User: The target is a YtkA-like domain-containing protein from Paenibacillus: MLNSRKLNVLLSLIIAATVSGCSGGKGDNNHMHAESNMSMEPIKVELSWSPLQVAAGQKVVFEALVTQDGQPVDDAKEVLFEVVNKNDKGQKLEFAGESSGDGIYKAEGTMEADGEFTVTSHVTARTQHSMPSKKLVVQP
The starting binder is a 91-residue minibinder: DEEEEEKLRLIREIFRLKEEYLRRYRDDPEISELLEIQFRNYAVVNIDIPPSMSDEEIIEAMKSVDPDRLAKMYKGYEKTLELLIDEYLKR

Modelled complex:
Amino acid sequence: MLNSRKLNVLLSLIIAATVSGCSGGKGDNNHMHAESNMSMEPIKVELSWSPLQVAAGQKVVFEALVTQDGQPVDDAKEVLFEVVNKNDKGQKLEFAGESSGDGIYKAEGTMEADGEFTVTSHVTARTQHSMPSKKLVVQP
Amino acid sequence: DEEEEEKLRLIREIFRLKEEYLRRYRDDPEISELLEIQFRNYAVVNIDIPPSMSDEEIIEAMKSVDPDRLAKMYKGYEKTLELLIDEYLKR
Repeated sequence: MLNSRKLNVLLSLIIAATVSGCSGGKGDNNHMHAESNMSMEPIKVELSWSPLQVAAGQKVVFEALVTQDGQPVDDAKEVLFEVVNKNDKGQKLEFAGESSGDGIYKAEGTMEADGEFTVTSHVTARTQHSMPSKKLVVQP
Repeated sequence: DEEEEEKLRLIREIFRLKEEYLRRYRDDPEISELLEIQFRNYAVVNIDIPPSMSDEEIIEAMKSVDPDRLAKMYKGYEKTLELLIDEYLKR
């Protein structure tokens, strides 16, 4: 039995439970007493790398700039750069990012194969997870 | 059809996880509010949607997300739920 049309049932259950949970404290119950490190503004993650033109065998420095409400976030629990070949998803590289201050996390990697890759920065911070992706073309 | 079924399954699992945590902590209005805010931020940061979207609109937006990405989003959400509870219990 294919359940592609059962999303309506799932949707109904989610709405009902969301209303039950969401309305209980709308606004100001005791959340004003929460610690300041419990800011729930969305984090913003900006993924980039250097050099912009990458050839096979070159070192690449991947960078994630992590901010919340315009302020740097230097205490991310994890920053992981995932690089996956678009034409061979079994070809995957992962590089752990390290903080360099001002919300910046960097990792150095070497791109051995040429081709088209999807680079994803997996950032866990402030009890949030953000995973922006960009295309990386590696020249022969 | 099989690809659409996989997307719908992953969307269902994301919302099932949200609902399980809301149910578990329904007697604590502070944690319940944090769980709702966290889900909204999860949607904003990973689906690039306006912050005013309803849960139904978020579900619809998730249908445009690649299933492989949805699977990674699910694992990230699960991790952040655990972190939120841990941070709340430390206070």
Where do they meet?

Model: Binder helices 2 and 4 lie against the target's M40 to P42 loop and its T127 to M131 stretch, with further contacts around K77, E78 and H122. All structures and outcomes here are computed predictions, unchecked by experiment.

User: Suppose the binder carries G76Q. Is it predicted to become a poorer binder?

Model: Yes, a poorer one. G76, in helix 4, only grazes target H129. Glutamine rests against that histidine and hydrogen-bonds to it, but the binder shifts and its K72 leaves target H122. That displacement may outweigh the new bond.

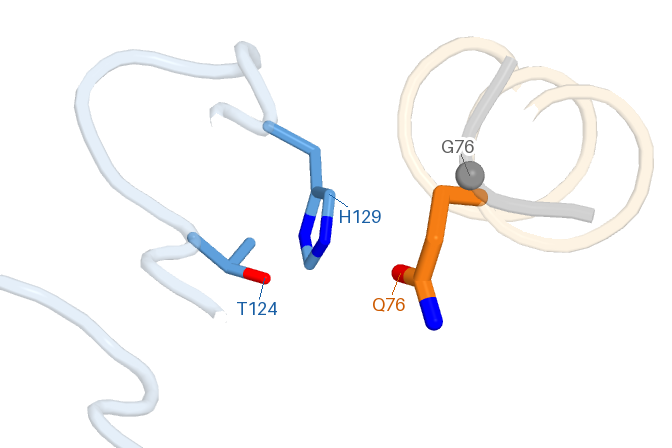
G76Q near target T124 and H129, with the old side chain gray, the new one orange and target residues blue. Only one of the repeated predictions is pictured each time, with dashes for its possible hydrogen bonds; the text counts only contacts that most of the models share.

User: Does T80N impair predicted binding?

Model: Yes, severely. T80, in helix 4, nestles against target T127, Q128 and H129, and with asparagine no reliable complex emerges. This spot probably suits threonine's compact branch and methyl group better than a polar amide.

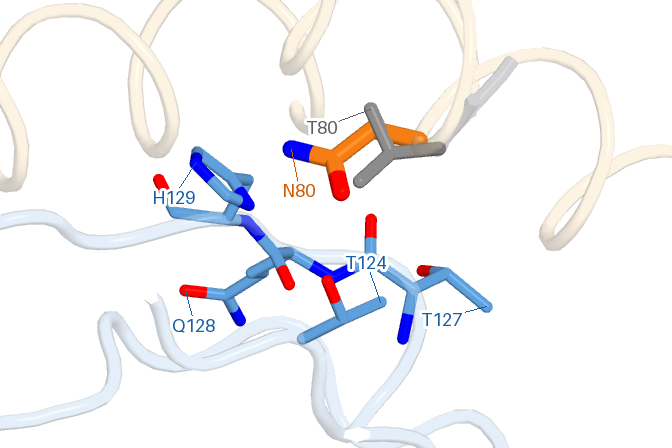
T80N, overlaid on the parent's pose, with target T127, Q128 and H129.

User: Is the N41D/R69I variant expected to hold on as well as before?

Model: No, far less well. Binder N41, in helix 2, hydrogen-bonds to the backbone of target M40 and touches P42. R69, in helix 4, bonds to the backbone of target M131 and leans on that residue. The variant has no dependable placement. Neither new side chain can donate a hydrogen bond, a plausible cause, though either edit could be responsible.

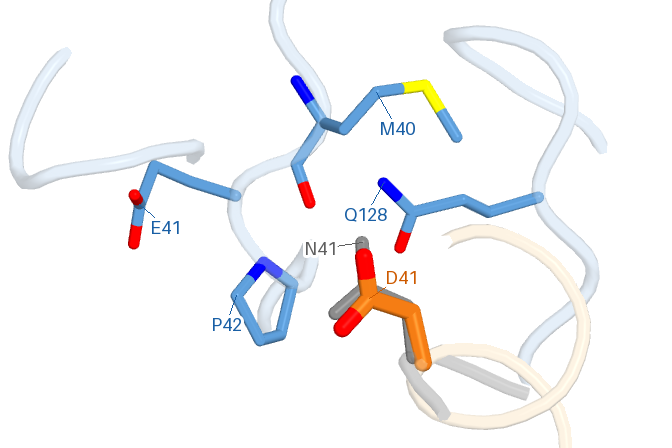
N41D, overlaid on the parent's pose, with target M40, P42 and Q128.

User: With L22S, would predicted binding be poorer?

Model: Yes, poorer. Neither residue at this helix 1 position keeps contact with the target, so contacts don't explain it. The binder does shift, perhaps because leucine helps support its fold.

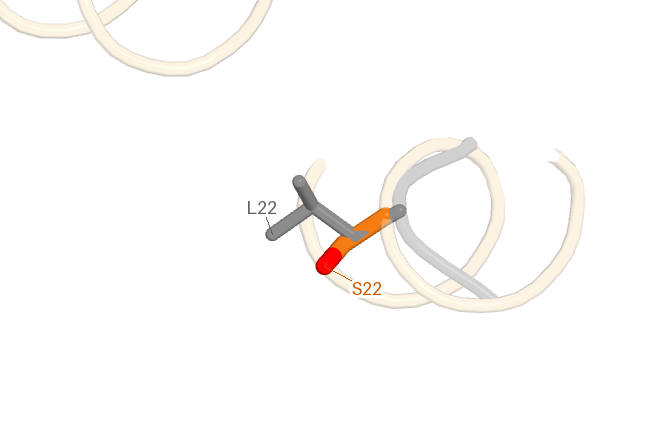
L22S, with the parent overlaid on the new pose and no target residue nearby.

User: Does Q38S/L84F impair modelled binding?

Model: Yes, binding is impaired. Binder Q38, in helix 2, hydrogen-bonds to the backbone of target T127, whereas the shorter serine just brushes M40. In helix 4, L84 sits against T127, which phenylalanine hardly reaches. Binder E87 picks up T127, but K72 loses target H122, and T80 loses Q128 and H129. The two edits' effects can't be separated.

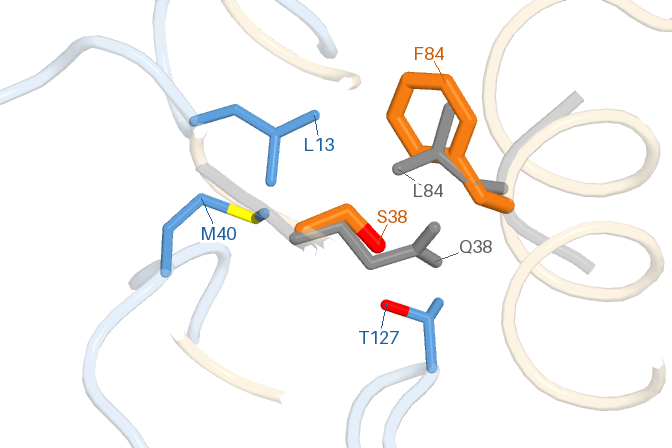
Q38S/L84F with target M40 and T127, the parent overlaid on the new pose.

User: Does the V45Q variant still hold on as well in the predictions?

Model: Yes, and far better. V45, in helix 2, touches target P42 and S130. Glutamine keeps S130 and hydrogen-bonds to Q128 and the backbone of I43. Its greater length seems to bridge the two target segments. V45Q joins the parent sequence.

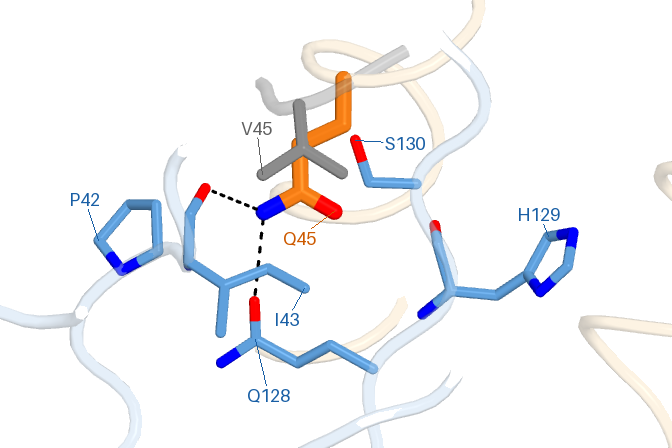
V45Q among target P42, I43, Q128 and S130.

User: Suppose I37F/D48G/L84F is added. Is a poorer binder expected?

Model: Yes, a much poorer one. Binder position 37, in helix 2, touches target M40 either way, and loop position 48 has no lasting contact. F84 trades target T127 for M38, which binder E87 leaves. Salt bridges form from binder D68 to target K89 and from E87 to target K77, evidently without compensating. L84F again loosens the T127 contact, but is never tested alone.

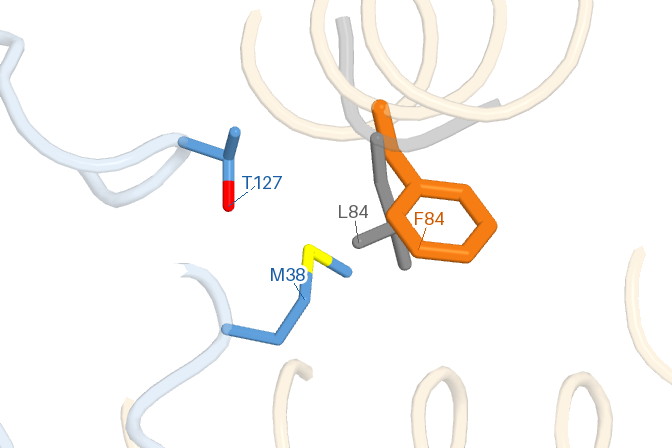
L84F with target M38 and T127, the parent overlaid on the new pose.

User: Does N41I/T80N/L84H impair predicted binding?

Model: Yes, heavily. The edits replace binder N41, which bonds to target M40's backbone, and two residues lying against target T127. No trustworthy arrangement remains to show new contacts. T80N is very damaging alone, so this says little about the other two.

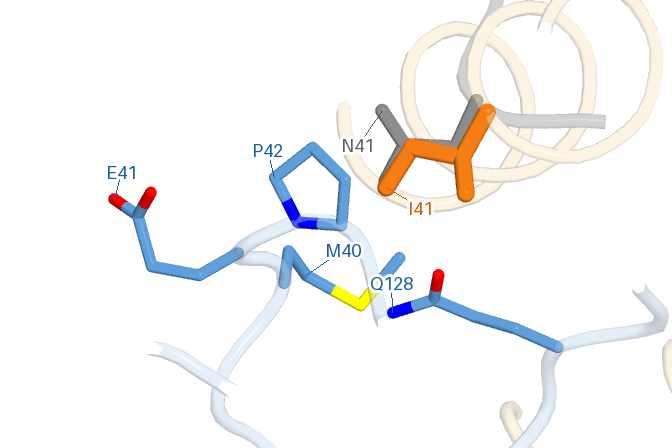
N41I, overlaid on the parent's pose, with target M40, P42 and Q128.

User: Is the L83V/E87R/R91W variant expected to hold on as well?

Model: No, much less well. In helix 4, L83 contacts target K77 and T127, and E87 contacts M38, which the terminal R91 skims. The variant's placement is too uncertain to read. Shortening L83 or bringing positive charge near target K77 might be responsible.

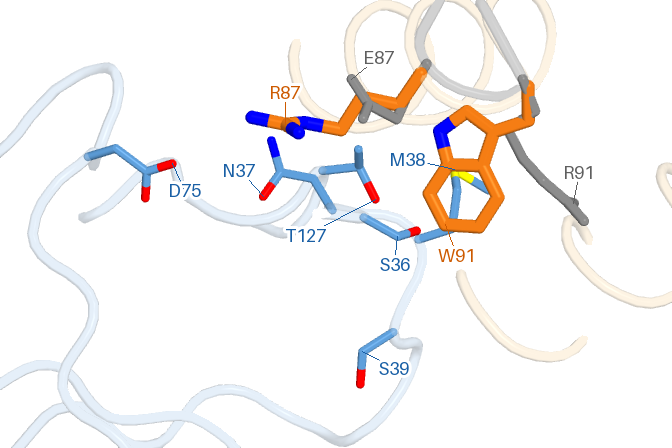
E87R/R91W, overlaid on the parent's pose, with target N37, M38 and T127.

User: Would Y42F/K90A make it a poorer binder, as modelled?

Model: No, a better one. Either ring at position 42, in helix 2, only grazes target H129, and position 90, in helix 4, has no stable contact. The binder shifts and its E87 gains target T127, but the edited residues' own contacts don't explain the improvement. Both edits enter the parent sequence.

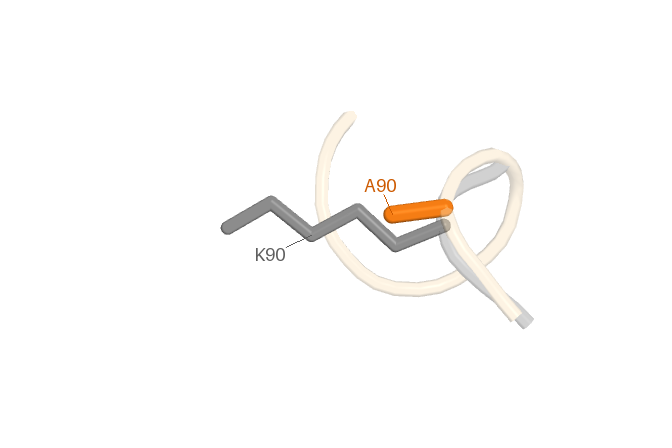
K90A, with the parent overlaid on the new pose and no target residue nearby.

User: Does Q38A/A71K impair computed binding?

Model: Yes, it does. Binder Q38 touches target M40 and bonds to the T127 backbone, while alanine loses the bond and scarcely meets M40. Position 71, in helix 4, has no regular contact either way. As with Q38S, the lost bond is a likely cause, though neither edit at 38 is isolated.

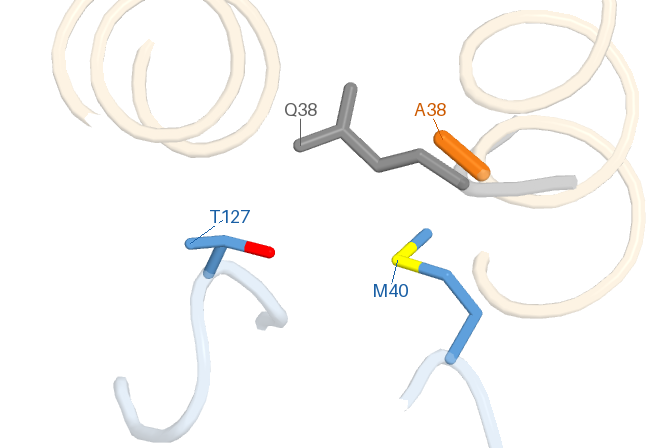
Q38A with target M40 and T127.

User: Does the I37Q/K72S/G76Y variant keep its predicted hold?

Model: Yes, and it holds even better. Q37 still touches target M40. Binder K72 lies against target H122 and M131, pairs with E94 and sits near the like-charged K92, while serine keeps only M131. Y76 spans target H122 and H129, where glycine hardly reached H129. Binder L34 and L83 lose target M40 and K77, respectively.

Whereas G76Q cost the H122 contact, the tyrosine ring supplies it, perhaps using room freed by serine. No edit can claim sole credit, and all three join the parent sequence.

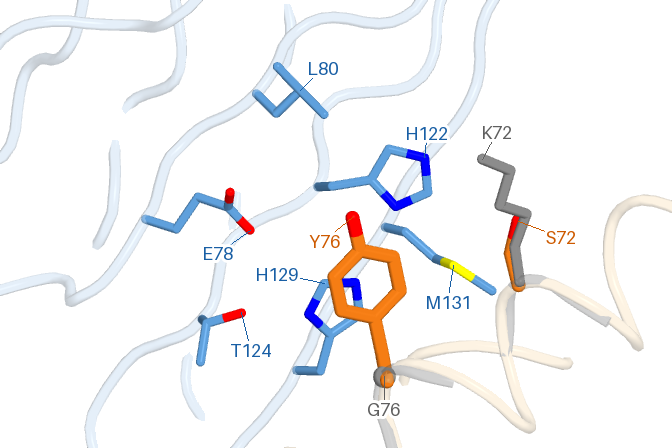
K72S/G76Y with target H122, H129 and M131, the parent overlaid on the new pose.

User: Suppose E6R/R24E is present. Is predicted binding poorer?

Model: No, about as good as before. Both positions lie in helix 1 without lasting target contact, which probably explains why the charge swaps are tolerated. They aren't carried forward.

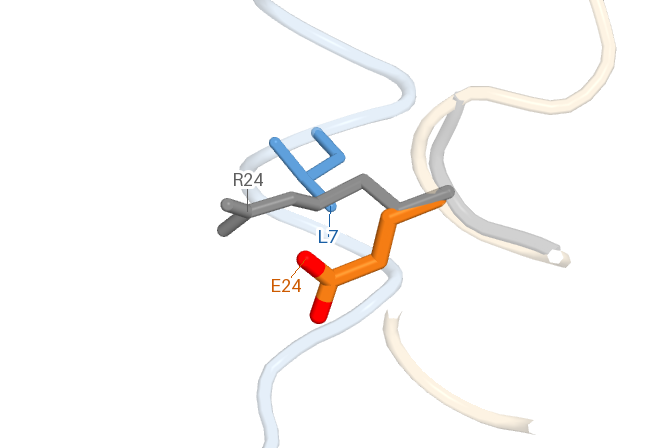
R24E near target L7, the parent overlaid on the new pose.

User: Does E20I/E30A impair binding in the predictions?

Model: No, binding is left about intact. These positions, in helices 1 and 2, don't engage the target before or after, so their charges seem dispensable. The parent sequence stays.

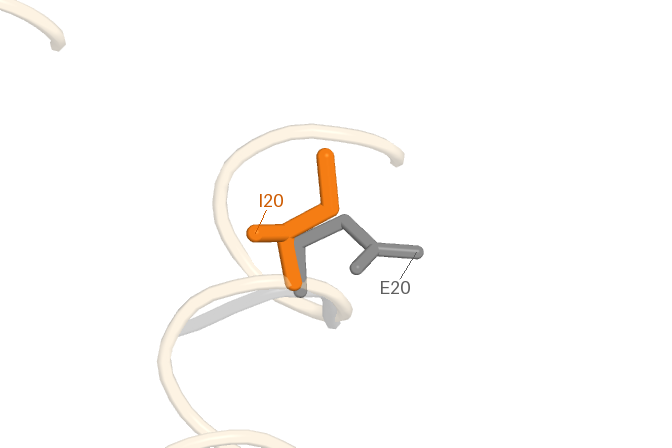
E20I, with the parent overlaid on the new pose and no target residue nearby.

User: Is the R9M/Q37E variant expected to hold on as well?

Model: Yes, about as well. Position 9, in helix 1, stays clear of the target. E37 touches target M40 as glutamine does, presumably through their shared carbon stem, although binder N41 loses target Q128. Neither edit is kept.

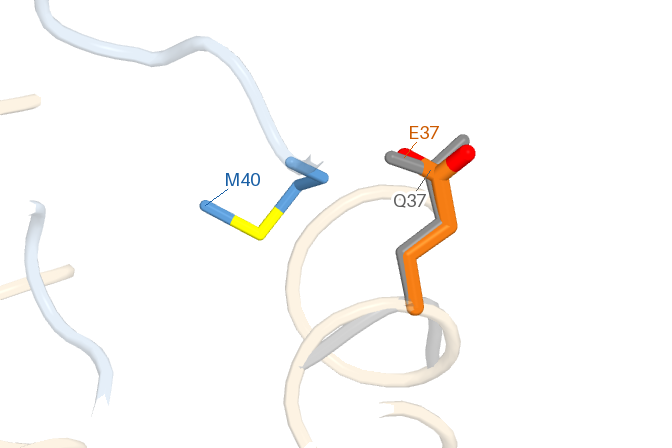
Q37E beside target M40, the parent overlaid on the new pose.

User: With E13Q/L89F, is a poorer binder predicted?

Model: No, much the same. Neither position, in helices 1 and 4, holds a target contact. Binder L83 regains target K77 without evident benefit, and the parent sequence is unchanged.

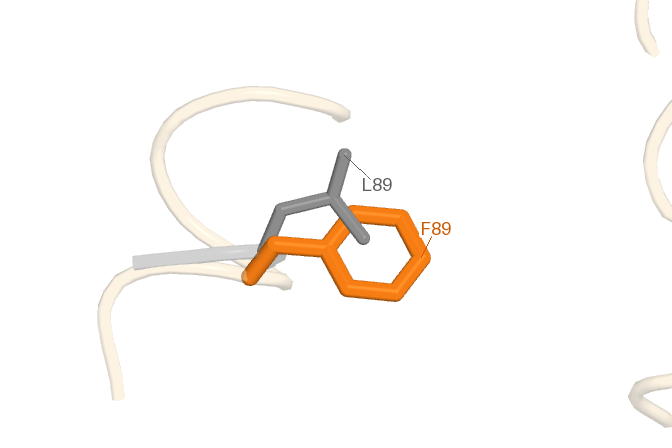
L89F, with the parent overlaid on the new pose and no target residue nearby.

User: Does Q45F/E78H/A90Y impair modelled binding?

Model: No, it stays about level. F45 gives up glutamine's two hydrogen bonds but spreads across target P42, I43, Q128, H129 and S130. Binder positions 78 and 90 make no persistent contact. Binder Q38 gains target M40, N41 loses Q128, and K79 loses its salt bridge to target E78. Broad packing may substitute for hydrogen bonding at 45. These edits aren't kept.

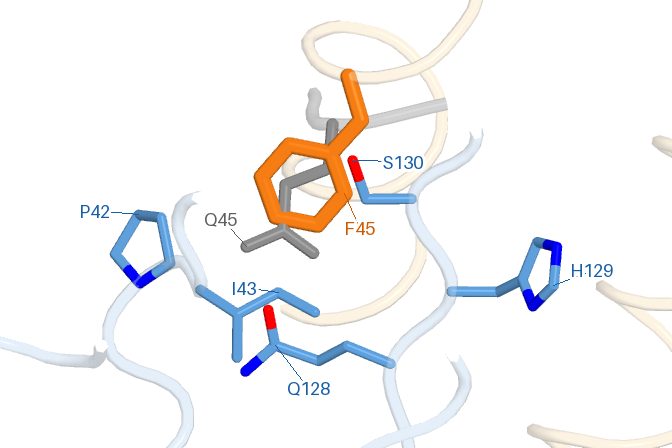
Q45F among target P42, I43, Q128, H129 and S130.

User: Which design comes out best, and what does this target want?

Model: The best carries I37Q/Y42F/V45Q/K72S/G76Y/K90A. It is predicted to bind far better than the start, with a confidently modelled interface.
Its sequence is: DEEEEEKLRLIREIFRLKEEYLRRYRDDPEISELLEQQFRNFAVQNIDIPPSMSDEEIIEAMKSVDPDRLASMYKYYEKTLELLIDEYLAR

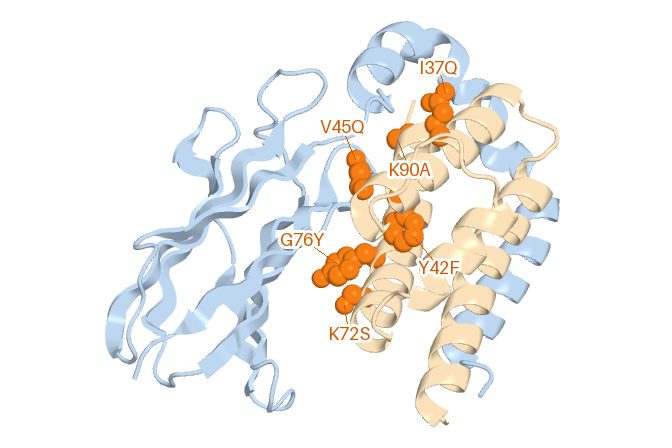
The final complex, with the target pale blue, the binder pale orange and changed side chains as orange spheres.

The predictions favor a binder that grips the target's T127 to M131 stretch with two helices while reaching the M40 to I43 loop. The clearest evidence concerns binder positions 45 and 80. Position 45 wants a side chain long enough to bridge those segments: glutamine, or apparently phenylalanine. Position 80 favors threonine over asparagine.

Combined edits suggest keeping side chains that hydrogen-bond to the target backbone at binder Q38, N41 and R69; the untested N46 makes such bonds too. They also favor leucines at 83 and 84 against target T127, and tyrosine at 76 across target H122 and H129, accompanied by a small residue at 72. Position 37 accepts varied chemistry beside target M40, and several charged positions away from the interface tolerate change.

The predictions argue against T80N, L22S and G76Q on its own, and more tentatively against shortening Q38 or placing phenylalanine at 84. An added hydrogen bond or salt bridge does not ensure better predicted binding when the surrounding contacts slip.